Designing a minibinder for a fungal NADAR domain protein

The target is a NADAR domain-containing protein from Sordariomycetes, possibly a single domain of it. Its binding site spans helices and loops, mixing aromatic and aliphatic side chains with many acidic ones.

Target sequence: MVSSIVSTAFASQAEVQGSSHESGGNGGKVDETAGQASSSGVITLIMVIYIFRGHPYDTWDKRHVLAYFTSPDLPDFHETVHTQYKEEERRWVLDRMHREVKWYESRTYLNHVHAGAVKVARGQEMVPVDILAATPVGERPSDWNCQTFLYEGMQELVNRGFQTQEWYDSVTDEMLDKLLDGTLG

Starting binder, 63 residues: MPKKLKDYLTKEEIEKLIKHGLITESSINYYLSEDLEKKNGKGSKQFLEKIAKKLKERLKEKE

Predicted starting complex, target first:
């Protein structure tokens, strides 16, 4: 409920900054063949989790979250992944953006988590993003939301060998701290 | 079957958390699906215990 208000304002702001989200998450759009040979055969992705205030209720469980990927090796690589609840359809819908967005400039921005680096082979840059995006969103329990989406997606990164359990423990611990940050009272 | 956040807090702690605006009555029923429990190896119990611990720490800062 609260995340739909934040998501609506957030999605409108994001859509103004770029075209609508695209669901095609395979890595074919990044130029896999333009890079250097051996020293540039590994691409570093940087994952950041952004957290936004809820409205009208801004408790930790009502705050919206999303994952944002960039790469120091690929200046044009900007990928946003999150879910939004569509009230009209009464379902969660995957929302992806393939454009640079300065999420820290959003009116509802609260804080973020530096979720570290993901190493991939050149030409496979979209794979970690696609893994998160493949998290099932249809017919989920009533307790499931945008935060659960990320917990499940990050666990799959670990399961697929892109991250470790230690990474998962550390990132989710910091995410919980920051979700609880600035709670009223 | 699924554990909820309220299962890791006393009635007194819940009342104080609500009083200080750290949770709502709806958020005490927060829980994780069985799918996440199976995938992360730690289970919803450990994750909810961590949330409850952090909430109690924040409560002590308010009091």

All structures and binding changes here come from a model's assessment of each variant's interface, not from experiment. Each trial edits the template, the best design so far, and is compared with it.

Trial 1. What happens with binder edits L22Y, in a loop, and L36F, in helix 2?

Prediction: The pair is predicted to be advantageous and enters the template. Position 22 still touches target T183, while F36 keeps target Y151 and trades E152 for T148. An aromatic ring may suit Y151, though neither edit is tested alone.

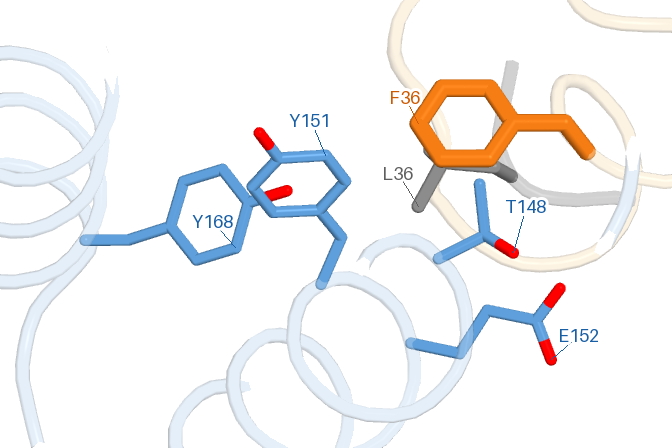
L36F beside target T148, Y151, E152 and Y168, with the old side chain gray, the new orange and target residues blue. Here and below, any dashes link polar atoms that lie close in one sampled model; the text follows the consensus of the predictions, so the two can differ.

Trial 2. How does F36R fare with K54Y, in helix 3?

Prediction: Predicted affinity falls. R36 only grazes target Y151 and Y168. Y54 contacts target L180 but gives up lysine's salt bridges to D173 and D177, so both packing and charge pairing probably suffer.

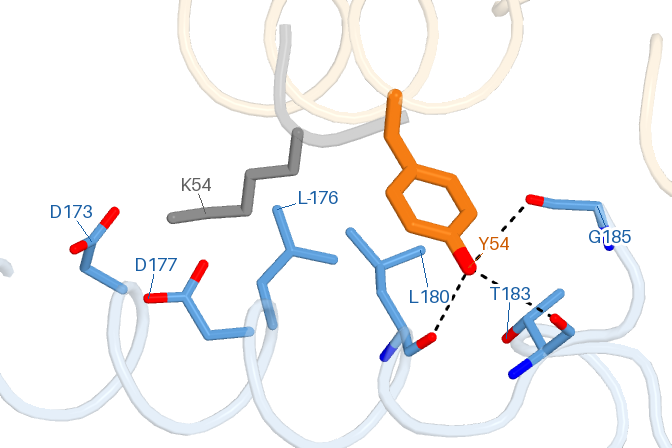
K54Y near target D173, L176, D177 and L180.

Trial 3. What follows from Y22L, F36N and, in helix 3, K50Y?

Prediction: Predicted affinity falls sharply, and the binder cannot be placed reliably. In the template, F36 rests on target T148 and Y151, and K50 on D173 and L176. Losing a hydrophobic ring and a positive charge at those spots may contribute.

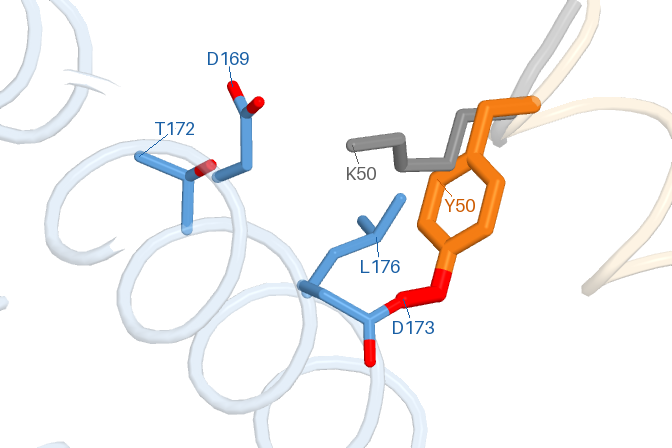
K50Y near target D169, T172, D173 and L176.

Trial 4. What about L5P, in a loop, with L55V, in helix 3?

Prediction: The pair is predicted to be very damaging, leaving no dependable bound model. L5 normally touches target W60. Proline restricts the backbone and valine favors helices less than leucine does, so the binder's fold may be disturbed.

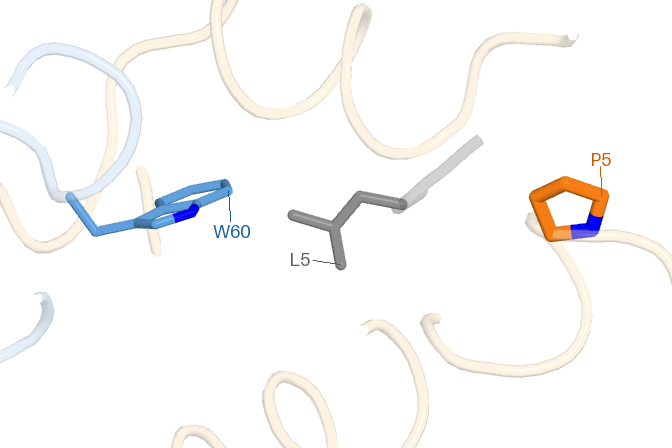
L5P near target W60, with the variant overlaid on the template's pose.

Trial 5. How do the loop edits Y22R and Y30H perform?

Prediction: Predicted affinity is lower. R22 forms a salt bridge with target D58 but approaches the positive target R63. H30 meets target D143, leaving tyrosine's partners W60 and D61. Repulsion and lost packing may outweigh the new bridge.

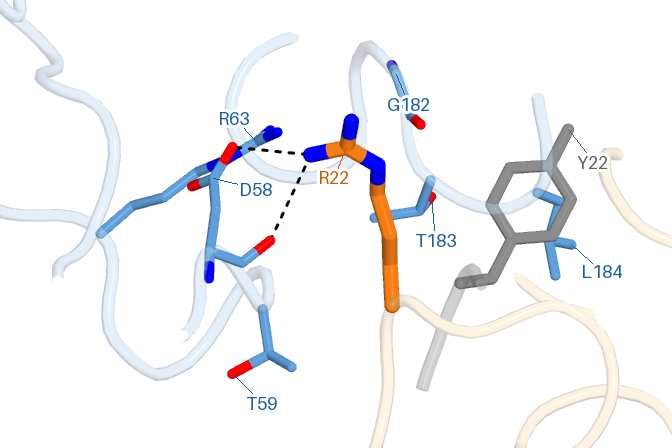
Y22R near target D58, R63 and T183.

Trial 6. What do K50H and L55W do together?

Prediction: Predicted affinity falls steeply, with no trustworthy placement. Mostly neutral histidine may be a poor substitute for lysine beside target D173, and tryptophan may be too bulky, but no new contacts can confirm this.

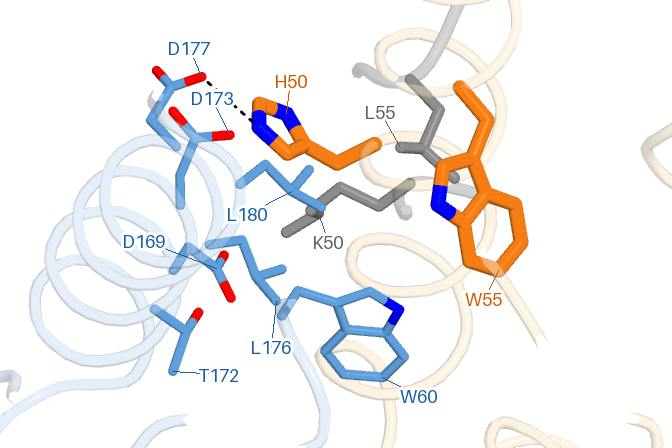
K50H and L55W near target W60, D173, L176 and L180.

Trial 7. What results from binder edits L5I and, late in helix 3, K62S?

Prediction: Predicted affinity is much lower, and the bound arrangement is uncertain. In the template, L5 touches target W60 and binder K62 hydrogen-bonds to the backbone of target G185. These contacts hardly explain so large a loss.

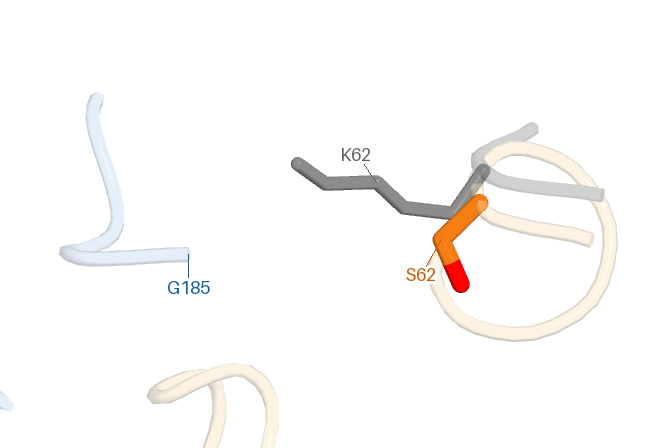
K62S near target G185, with the variant overlaid on the template's pose.

Trial 8. How does the binder respond to F36G, L55I and, in helix 3, R58K?

Prediction: The set is predicted to be severely damaging and yields no reliable complex. Glycine removes the ring facing target Y151. Lysine keeps the charge of binder R58 but may not reproduce its contacts with target D177, L180 and D181.

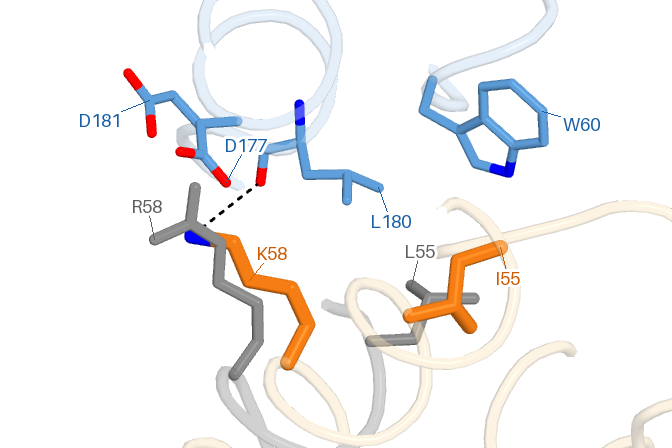
R58K and L55I near target W60, D177, L180 and D181.

Trial 9. What happens with N40T, in a loop, and F47N, in helix 3?

Prediction: Predicted affinity falls. T40 touches target Y151 and E152 but lacks asparagine's hydrogen bond to Y168. N47 makes no lasting contact where phenylalanine meets target Y151 and Y168, suggesting that this position needs a hydrophobic side chain.

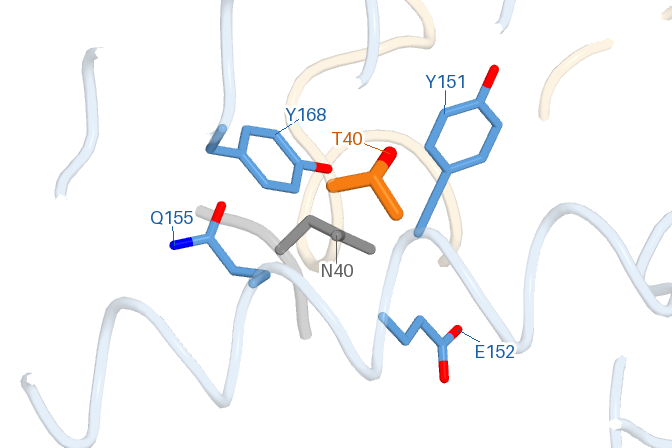
N40T near target Y151, E152, Q155 and Y168.

Trial 10. What about Y30I with the helix 3 edits G43E and F47L?

Prediction: Predicted affinity rises, and all three join the template. The binder shifts on the target. I30 keeps target W60 but leaves D61, E43 reaches target Q155 where glycine has no stable contact, and L47 keeps target Y151 while trading Y168 for T172. Smaller hydrophobic side chains may allow a better seating.

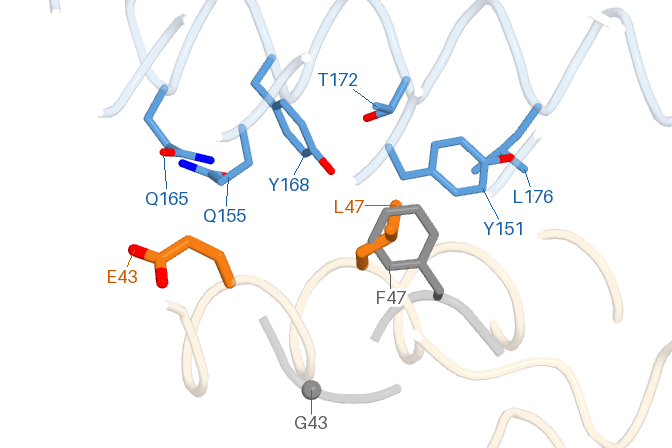
F47L and G43E near target Y151, Q155, Y168 and T172.

Trial 11. How does Y22L fare with G41P, at the start of helix 3?

Prediction: Predicted affinity is higher, and both edits are carried forward. Position 22 exchanges packing against target T183 for a hydrogen bond from its backbone to target W60, and binder Y31 gains target W144. P41 has no persistent target contact, so any benefit may come from stiffening the helix start.

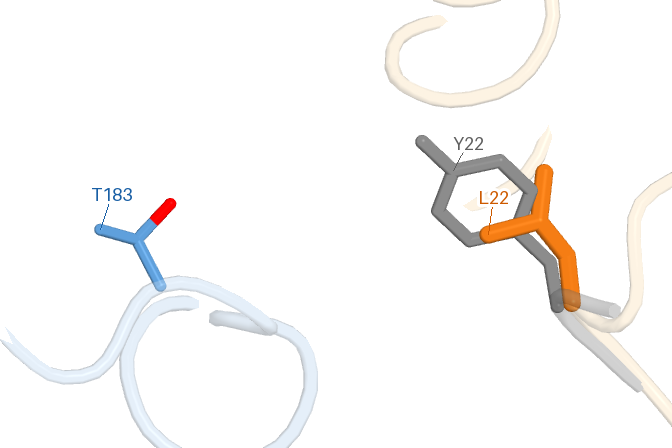
Y22L near target T183.

Trial 12. What follows from the loop edits S27Y and L32F plus K54D?

Prediction: Predicted affinity is far lower. Y27 retains target W60 and D61, and F32 adds target E152 to T148 and Y151. D54 loses the salt bridges to target D173 and D177. Placing an acid near those acids is a plausible cause.

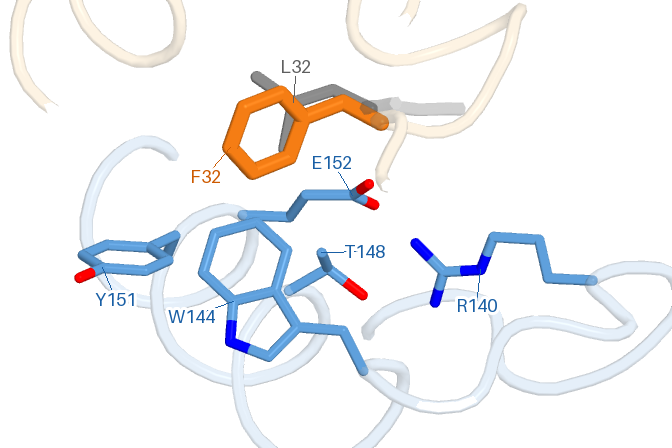
L32F near target W144, T148, Y151 and E152.

Trial 13. What do F36L and K50F do together?

Prediction: They are predicted to be strongly damaging, and no convincing complex emerges. The template's F36 now lies against target E152 and Q155, while K50 hydrogen-bonds to target T172 and the D169 backbone. Phenylalanine's side chain cannot make those bonds, and leucine may cover less surface.

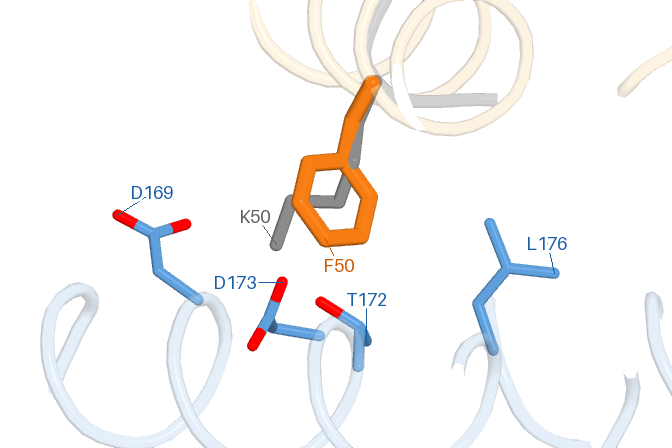
K50F near target D169, T172, D173 and L176.

Trial 14. How do L22F and F36W perform?

Prediction: Predicted affinity falls. F22 bonds to the backbone of target W60 and touches T183. W36 keeps target E152 and Q155, adding a hydrogen bond to the E152 backbone. However, binder L32 loses target Y151 and binder L47 loses target T172, so the larger rings may loosen packing elsewhere.

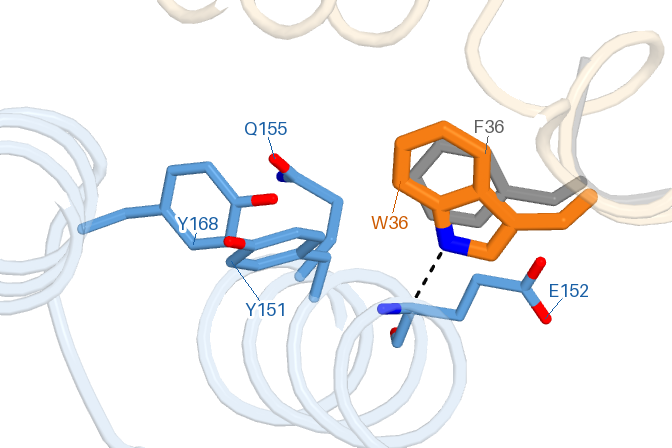
F36W near target Y151, E152, Q155 and Y168.

Trial 15. What results from F36K and R58H?

Prediction: Predicted affinity falls sharply, with no reliable placement. Lysine replaces the flat ring against target E152 and Q155. Histidine probably lacks the reach for arginine's hydrogen bonds to the backbone of target D177 and L180.

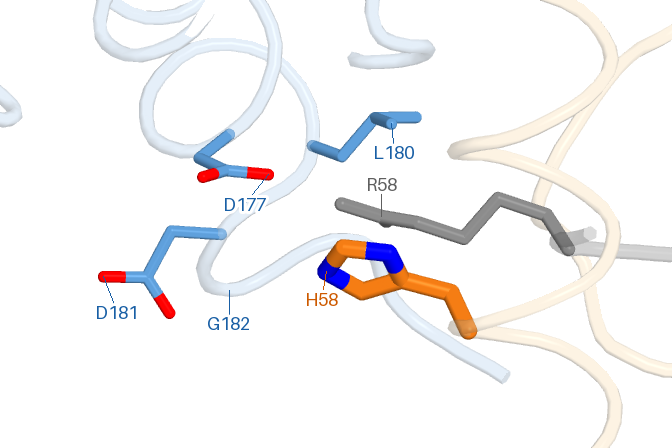
R58H near target D177, L180 and D181.

Trial 16. What about F36W with E43A and I51L, both in helix 3?

Prediction: The set is predicted to be very damaging. W36 makes the same contacts as in trial 14, A43 only brushes target Q155, and L51 adds target W60 and W144 to L176 while binder Y31 loses W144. Reduced contact at 43 or rearrangement around 51 may explain the deeper loss.

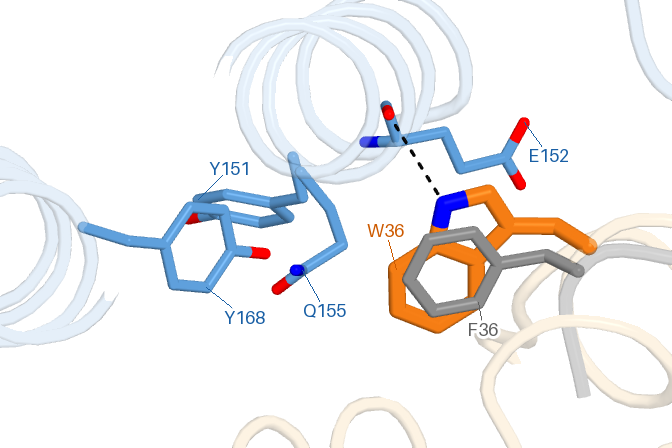
F36W beside target Y151, E152, Q155 and Y168.

Trial 17. How does K39H, in helix 2, fare with R58V?

Prediction: Predicted affinity is lower. H39 loses the salt bridge to target E156. V58 still touches target L180 but cannot make arginine's hydrogen bonds to the target backbone. Both edits remove positive charge, which probably suits this acidic surface.

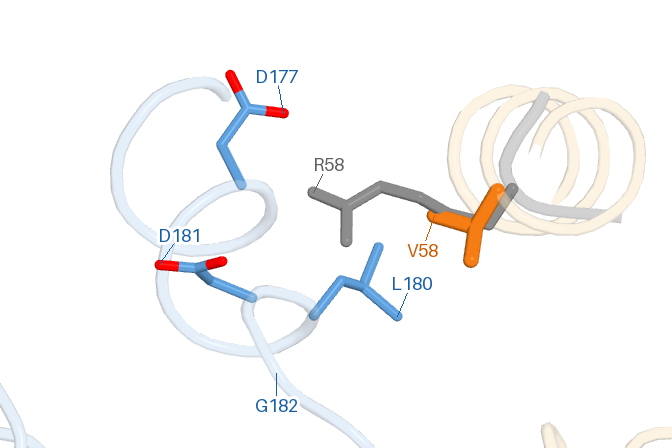
R58V near target D177, L180 and D181.

Trial 18. What happens with I30R and K54F?

Prediction: Predicted affinity falls. Position 30 leaves target W60 and W144 for P141 and D143. F54 lies along target D173, L176, D177 and L180 without salt bridges. Broader packing there apparently fails to make up for the lost charge pairs and tryptophan contacts.

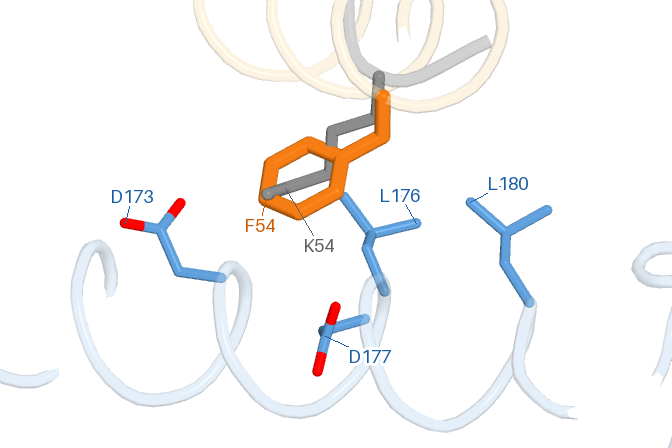
K54F near target D173, L176, D177 and L180.

The best design is the template from trial 11, with far higher predicted affinity than the start. It carries Y30I, L36F, G41P, G43E and F47L, and position 22 is back to leucine.

Final binder: MPKKLKDYLTKEEIEKLIKHGLITESSINIYLSEDFEKKNPKESKQLLEKIAKKLKERLKEKE

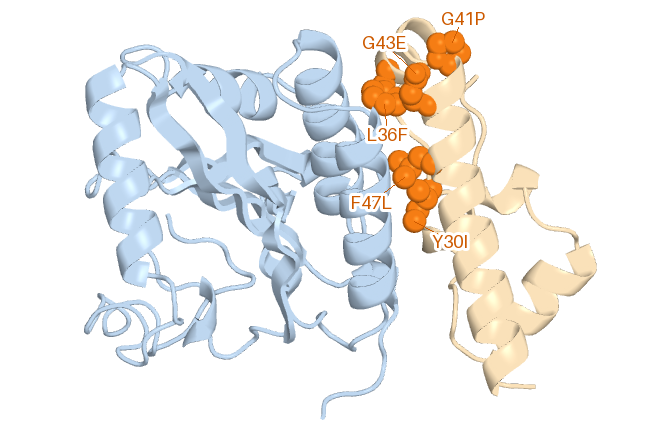
The final complex, with the target pale blue, the binder pale orange and side chains that differ from the start as orange spheres.

Because the edits come in groups, preferences at single positions are inferences. The predictions favor moderately sized hydrophobic side chains on the binder: I30 against target W60 and W144, L32 and L47 against Y151, I51 against L176, and L55 against W60. They also favor binder F36 over target E152 and Q155, with binder E43 beside Q155 and proline starting helix 3.

Around this packing, they favor long, positive binder side chains: K39 pairing with target E156, K54 with D173 and D177, K50 hydrogen-bonding to T172 and the D169 backbone, and R58 to the backbone of D177 and L180. They argue against trading these for rings, acids or short side chains, making binder positions 30 or 47 more polar, or replacing F36 or L55. Added bulk that gains a local contact while costing others tends to accompany lower predicted affinity.